Q: The target is a probable molybdenum cofactor guanylyltransferase from Bacteroidota.

Target sequence: MQNEPQLNGLVLAGGKSTRMGIDKGTVNWRGKEQRYYMADLLKEFCKDVFISCRDVAQQEEIDPQYNTLTDTFTGLGPYGGILSAFRQNPNAAWLVIACDLPLVDEQLLHHLTDHRSVKHVATAYHSKATDFPEPLITIWEPKAYPVILQFLSQGYSCPRKVLINSDISLLQVPNAESLSNVNTPEEMDRVKRIIHHKLAQSDAS

Starting binder sequence: SLSLDEIIESALEDLKDEIREVREKGDINLLNDLMVKFFEKLLTKYEENGGKQISKEEKVRALRRLMEATQ

The predicted pose of the binder on its target:
Amino acid sequence: MQNEPQLNGLVLAGGKSTRMGIDKGTVNWRGKEQRYYMADLLKEFCKDVFISCRDVAQQEEIDPQYNTLTDTFTGLGPYGGILSAFRQNPNAAWLVIACDLPLVDEQLLHHLTDHRSVKHVATAYHSKATDFPEPLITIWEPKAYPVILQFLSQGYSCPRKVLINSDISLLQVPNAESLSNVNTPEEMDRVKRIIHHKLAQSDAS
Amino acid sequence: SLSLDEIIESALEDLKDEIREVREKGDINLLNDLMVKFFEKLLTKYEENGGKQISKEEKVRALRRLMEATQ
């Protein structure tokens, strides 16, 4: 019988916002820092969940109840986080999520995991904003690991480029707002209003 | 302590039988397995030789050397 790879989760918390000067993983959207909200959310879908940290100093700041992976790969950004995950378990699939997608929720992850394609390099959403696959919320299958290394051998370290040039399952997001990224104070205010409205609707029922 | 180039060549030597098999058979699955094995050997040897971090350019050079060896 064919064995489906275990699905692990990775929260990319190591990035810095150069435009806002804020560690997006520490932004509190719902009464909890985004990095912990994402990790808790992933635990509903993934066997093992890790918060990817840019260095040991950041790792030491993480609440000890959460597992961490420190990204020791210089100059690779999210690519380094993904490589660290595969180094930790090369036989697992990895659901990788960045903290700068604050509108990701249980419904979206349920949809993504329901449509997971183990036969492809990855399962990803099409991003309306870029007209390309969104690498910041993606399930990478174990066969992606050597592909990621092959692109690196050619001098590439962009996860979007790997998705564009690989045999992937490309999904349409059920709600266009779900992939909203926050890079400016104006975007932060808009997203806060959306989250507040959703929380108020949930409480009113 | 060993230079990066010496570490690369040591990792290639450890995998010489696997490299030969890929070269002879041209099997993509064997190449993929080899890529992963080489990367782990490289990183392990680097750490054992007191290395802290391998730069992007150094990783590219090591992986390119492996790809050349399988030709």
């Amino acid at each position: 019988m064919q064995n489906e790879p275990q699905l692990n989760g990775l929260v990319l918390a190591g990035g810095k916002s150069t435009r806002m000067g804020i560690d997006k993983g520490t932004v509190n959207w719902r009464g909890k820092e985004q990095r912990y909200y994402m990790a808790d959310l992933l635990k509903e879908f993934c066997k093992d969940v890790f918060i990817s940290c840019r260095d040991v100093a950041q790792q030491e700041e993480i609440d000890p109840q959460y597992n961490t992976l420190t990204d020791t790969f210089t100059g690779l950004g999210p690519y380094g986080g993904i490589l660290s995950a595969f180094r930790q378990n090369p036989n697992a699939a990895w659901l990788v999520i960045a903290c700068d997608l604050p509108l990701v929720d249980e419904q979206l992850l349920h949809h993504l995991t329901d449509h997971r394609s183990v036969k492809h390099v990855a399962t990803a959403y099409h991003s309306k904003a870029t007209d390309f696959p969104e690498p910041l919320i993606t399930i990478w299958e174990p066969k992606a690991y050597p592909v990621i290394l092959q692109f690196l051998s050619q001098g590439y370290s962009c996860p979007r480029k790997v998705l564009i040039n690989s045999d992937i399952s490309l999904l349409q997001v059920p709600n266009a707002e779900s992939l909203s990224n926050v890079n400016t104070p104006e975007e932060m205010d808009r997203v806060k209003r959306i989250i507040h409205h959703k929380l108020a609707q949930s409480d009113a029922s | 302590s060993l230079s990066l180039d010496e570490i690369i060549e040591s990792a290639l030597e450890d995998l010489k039988d696997e490299i030969r098999e890929v070269r002879e058979k041209g099997d993509i699955n064997l190449l993929n397995d080899l890529m992963v094995k080489f990367f782990e050997k490289l990183l392990t040897k680097y750490e054992e030789n007191g290395g802290k971090q391998i730069s992007k350019e150094e990783k590219v050079r090591a992986l390119r050397r492996l790809m050349e060896a399988t030709q």

A: All structures and outcomes here are computed predictions, not measurements.

Q: In the first trial, does Asp27Ser reduce the binder's predicted hold on the target?

A: Yes, the predicted hold is greatly reduced. Asp27 sits in a binder loop without steady target contact, yet the serine variant has no reliable placement. The contacts don't explain this.

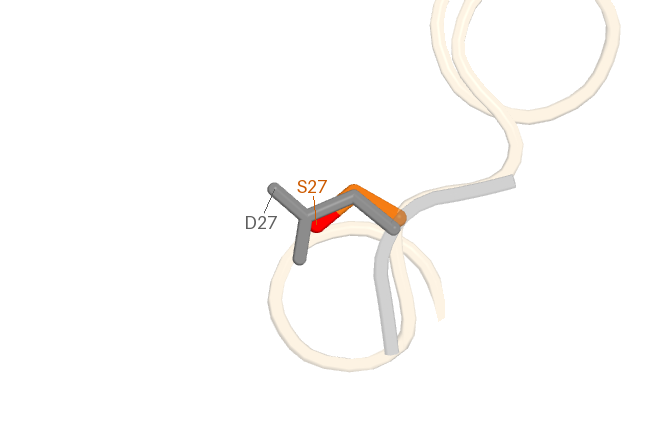
Asp27Ser, with the old side chain gray and the new one orange; target residues, blue in these close-ups, are too distant to appear. These views use one predicted model apiece and draw its polar contacts as dashes; the text goes by what most predictions agree on, which may be fewer bonds.

Q: Is Leu63Phe predicted to make the binder stickier?

A: No, it is predicted to be far less sticky. Leu63, in the binder's third helix, rests against the target's Leu149, Leu152 and Ser153. With phenylalanine the docking becomes uncertain, perhaps because the rigid ring is too bulky.

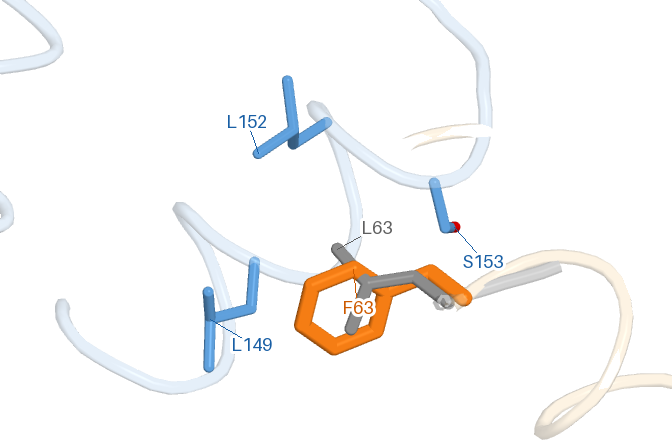
Leu63Phe, overlaid on the parent's pose, with target Leu149, Leu152 and Ser153.

Q: As modelled, does Arg20Glu leave the target bound more firmly than the parent sequence does?

A: No, less firmly in the prediction. Neither residue at this first-helix position keeps contact with the target. Binder Gln53 gains a hydrogen bond to the target's Asp71 backbone, so the contacts don't account for the decline.

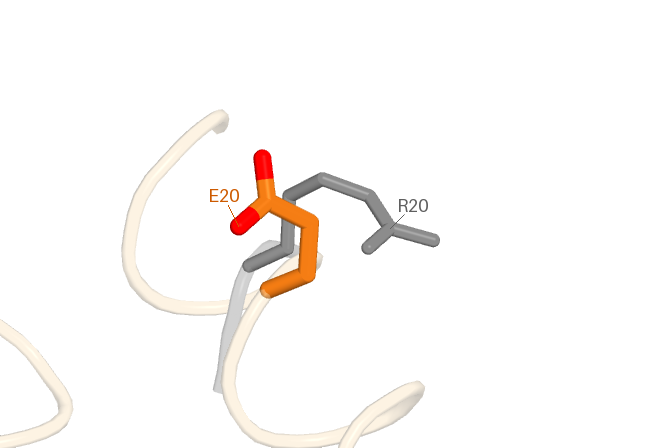
Arg20Glu, with no target residue near enough to draw.

Q: Would Lys56Tyr be expected to raise or lower binding?

A: It is predicted to lower it, and sharply. Lys56, in the third helix, lies against the target's Leu76 and hydrogen-bonds to Ser157 and the Gly155 backbone. Tyrosine yields no dependable pose, and probably cannot reproduce those bonds without lysine's flexible reach.

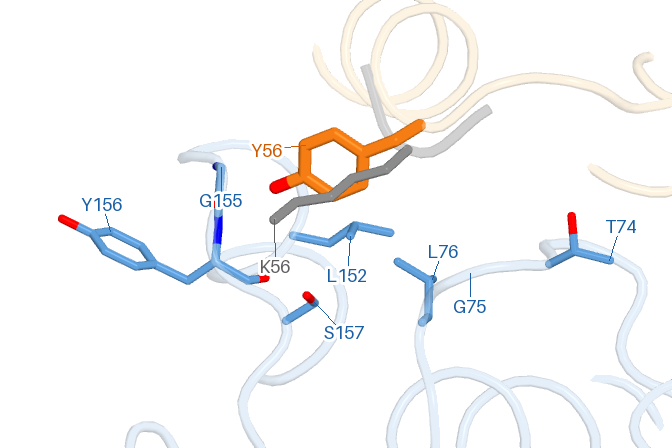
Lys56Tyr, with target residues including Leu76, Gly155 and Ser157.

Q: Do Phe39Leu and Glu40Val together damage the interface?

A: Yes, predicted binding suffers badly. In the binder's second helix, Phe39 nestles among the target's Phe73, Leu83, Tyr145 and Leu149, while Glu40 forms a salt bridge with its Arg87. The mutations remove a ring and a charge, and the complex becomes uncertain. This trial cannot separate their effects.

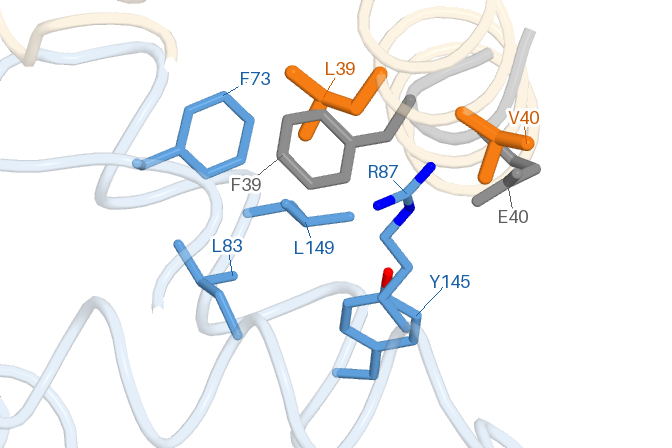
Phe39Leu and Glu40Val, with target Phe73, Leu83, Arg87, Tyr145 and Leu149.

Q: Does Glu47Thr weaken the binder's computed hold?

A: Yes, the modelled hold is much weaker. Glu47, farther along the second helix, also makes a salt bridge with the target's Arg87. Short, neutral threonine cannot form one, which may be why no convincing pose emerges.

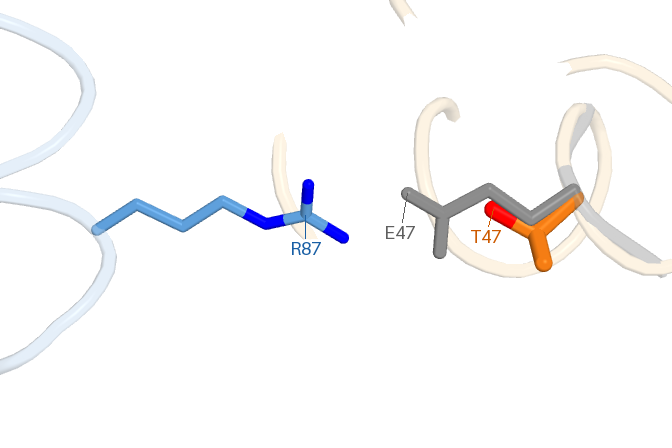
Glu47Thr, overlaid on the parent's pose, with target Arg87.

Q: Are Val36Leu and Gln53Asn expected to make the binder stickier?

A: No, far less sticky by prediction. Val36, in the second helix, touches the target's Tyr145 and Pro146. Gln53, in a binder loop, hydrogen-bonds to the target's Thr74 and Thr72 backbone. One side chain grows, the other shortens, and either could underlie the unreliable docking that follows.

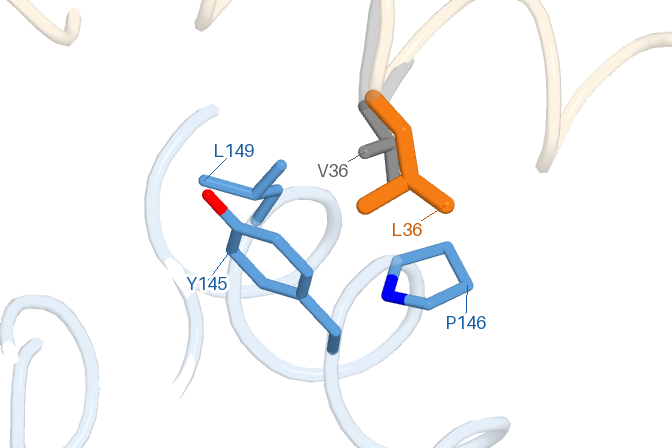
Val36Leu, overlaid on the parent's pose, with target Tyr145, Pro146 and Leu149.

Q: With Gln53Thr and Lys56Thr, is the target predicted to be bound more firmly?

A: No, much less firmly in the model. Binder Thr53 loses glutamine's steady contacts, while Thr56 still touches the target's Leu76 but lacks lysine's hydrogen bonds. The binder shifts, and its Val60 leaves the target's Gly155. Threonine may be too short at either position or both.

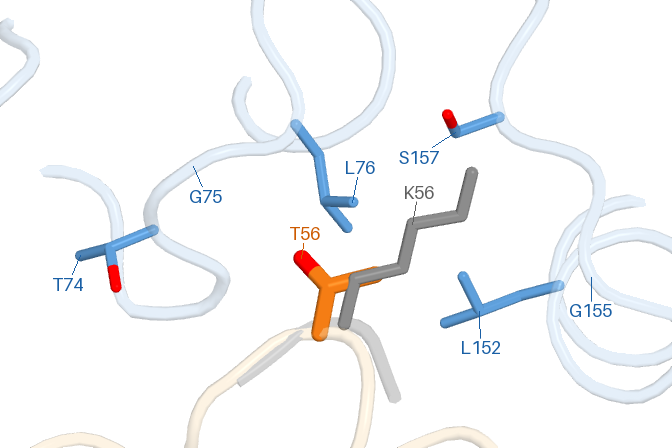
Lys56Thr, with target residues including Leu76, Gly155 and Ser157.

Q: Would Glu47Ala be predicted to raise or lower binding?

A: It is expected to lower it greatly. Alanine cannot pair with the target's Arg87, and the binder's placement is again doubtful. Two neutral replacements faring alike suggests that glutamate's charge, reach or both matter.

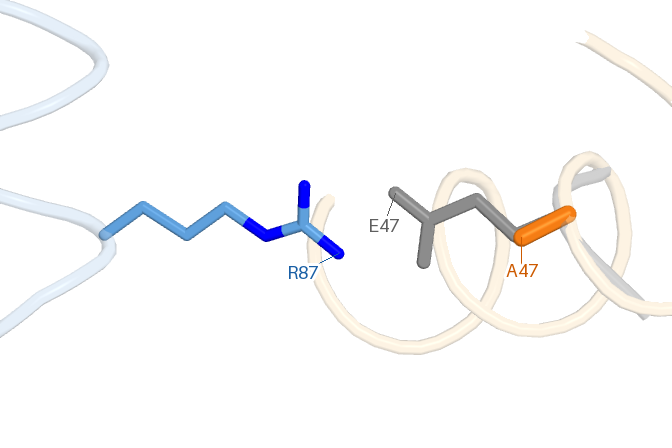
Glu47Ala, overlaid on the parent's pose, with target Arg87.

Q: Does Phe39Leu alone damage the interface?

A: Yes, computed binding suffers severely, with no trustworthy pose. Leucine is hydrophobic but may not fill the space between the target's Phe73 and Tyr145 as a ring does. This mutation could suffice to explain the earlier pair's result, leaving Glu40Val's effect unknown.

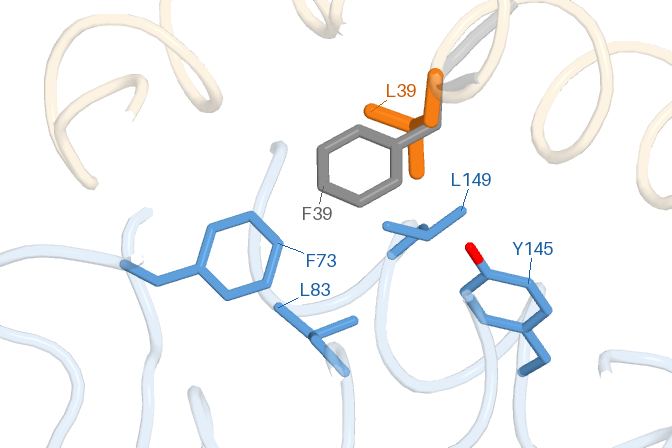
Phe39Leu, overlaid on the parent's pose, with target Phe73, Leu83, Tyr145 and Leu149.

Q: Do Asn29Glu and Asn32Tyr reduce the binder's modelled hold?

A: No, the predicted hold becomes much firmer, and this variant becomes the parent sequence. Both lie in the second helix. Position 29 has no steady target contact before or after. Asn32 touches only the target's Pro146, whereas Tyr32 also reaches Val147. A ring covering more nonpolar surface is a plausible cause, but neither mutation is tested alone.

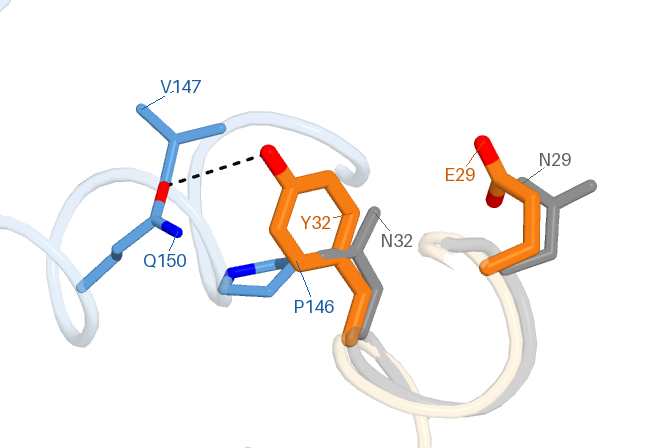
Asn32Tyr and Asn29Glu, with target Pro146, Val147 and Gln150.

Q: Is Phe39Asn predicted to make this new parent stickier?

A: No, it is expected to be far less sticky. Phe39 here contacts the target's Phe73, Tyr145 and Leu149, while asparagine gives no credible docking. Like leucine, it is smaller and lacks a ring, and its polarity probably suits this greasy patch poorly.

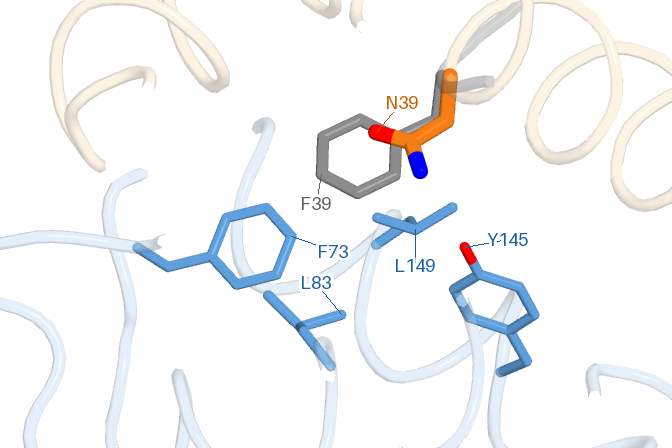
Phe39Asn, overlaid on the parent's pose, with target Phe73, Leu83, Tyr145 and Leu149.

Q: Is Val60Ile expected to leave the target bound more firmly?

A: No, less firmly, as modelled. Both third-helix side chains touch the target's Leu152 and Gly155. The extra carbon may crowd the site, though the unchanged contacts don't establish that.

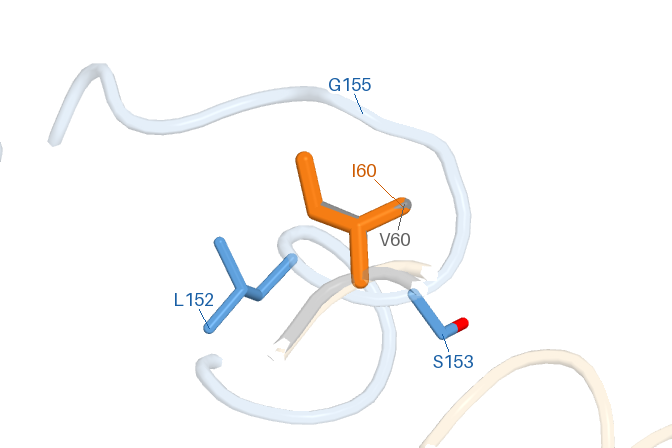
Val60Ile, with target Leu152, Ser153 and Gly155.

Q: Would Val36Ile with Glu40Arg be expected to raise or lower binding?

A: They are predicted to lower it by a wide margin. Isoleucine adds bulk where valine meets the target's Tyr145 and Pro146, and arginine replaces a salt bridge to its Arg87 with a like charge. The pose becomes uncertain, possibly through crowding, repulsion or both.

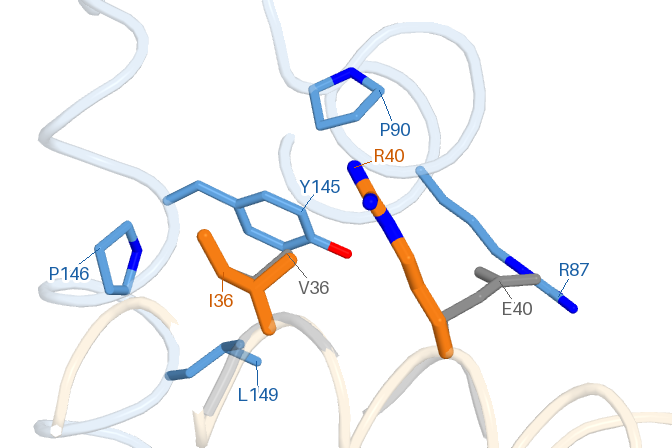
Val36Ile and Glu40Arg, with target residues including Arg87, Tyr145 and Pro146.

Q: Do Tyr32Glu and Gln53Pro damage the interface?

A: Yes, predicted binding suffers heavily. Glutamate puts charge where tyrosine covers the target's Pro146 and Val147. Proline cannot donate the hydrogen bonds that Gln53 makes in this parent, to the target's Thr74 and Asp71 backbone. Either could explain the lack of a reliable pose.

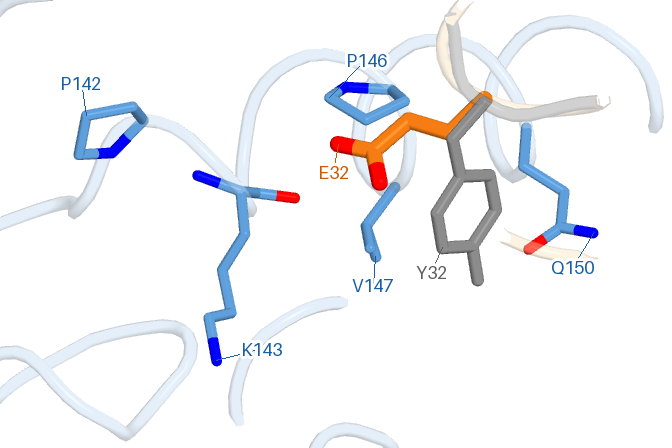
Tyr32Glu, overlaid on the parent's pose, with target residues including Pro146, Val147 and Gln150.

Q: Does Lys59Met reduce the binder's predicted hold?

A: No, the computed hold becomes firmer, and the mutation is kept. In the third helix, Lys59 touches the target's Phe73 and Leu152, and methionine adds Leu76. An uncharged chain probably suits these hydrophobic neighbors better. Binder Ile54 also gains contact with the target's Phe73 and backbone hydrogen bonds with Thr72 and Thr74, although Gln53 loses its bond to Thr74.

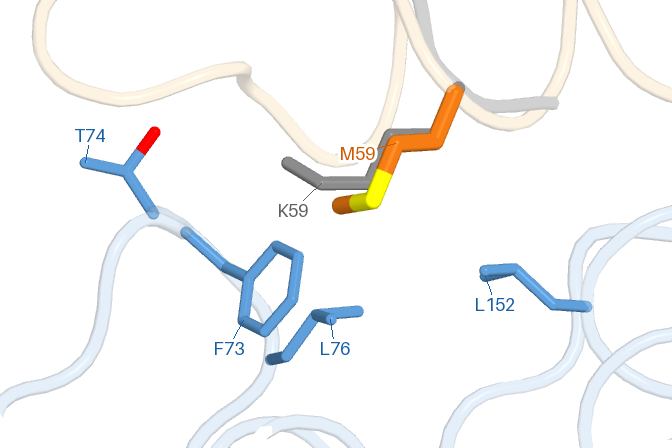
Lys59Met, with target Phe73, Thr74, Leu76 and Leu152.

Q: Which design is best overall?

A: The one carrying Asn29Glu, Asn32Tyr and Lys59Met, which has a confidently modelled interface and is predicted to bind far better than the start.

Final binder sequence: SLSLDEIIESALEDLKDEIREVREKGDIELLYDLMVKFFEKLLTKYEENGGKQISKEEMVRALRRLMEATQ

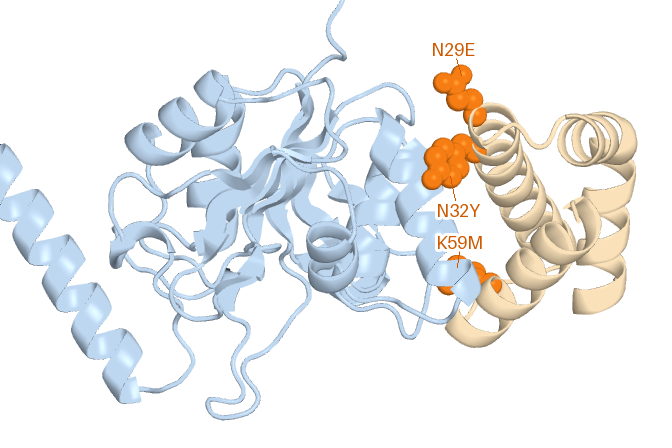
The final complex, with the target pale blue, the binder pale orange and the mutated side chains as orange spheres.

Q: What does this target want from a binder?

A: The predictions favor hydrophobic side chains of the appropriate size: phenylalanine at binder position 39 and methionine at 59 around the target's Phe73, with valine at 60 and leucine at 63 against its Leu152. Tyr32, introduced together with Glu29, covers the target's Pro146 and Val147 and hydrogen-bonds to its Gln150 in the final model.

They also favor long polar side chains: Glu47 for the target's Arg87, and Lys56 for its Gly155 and Ser157. The binder's Val36, Glu40 and Gln53 seem worth keeping, though they change only in paired mutations.

The predictions disfavor shrinking Phe39, enlarging Val60 or Leu63, neutralizing Glu47 and putting a ring at 56. They also disfavor Asp27Ser and Arg20Glu, so a binder residue without steady target contact is not necessarily free to change.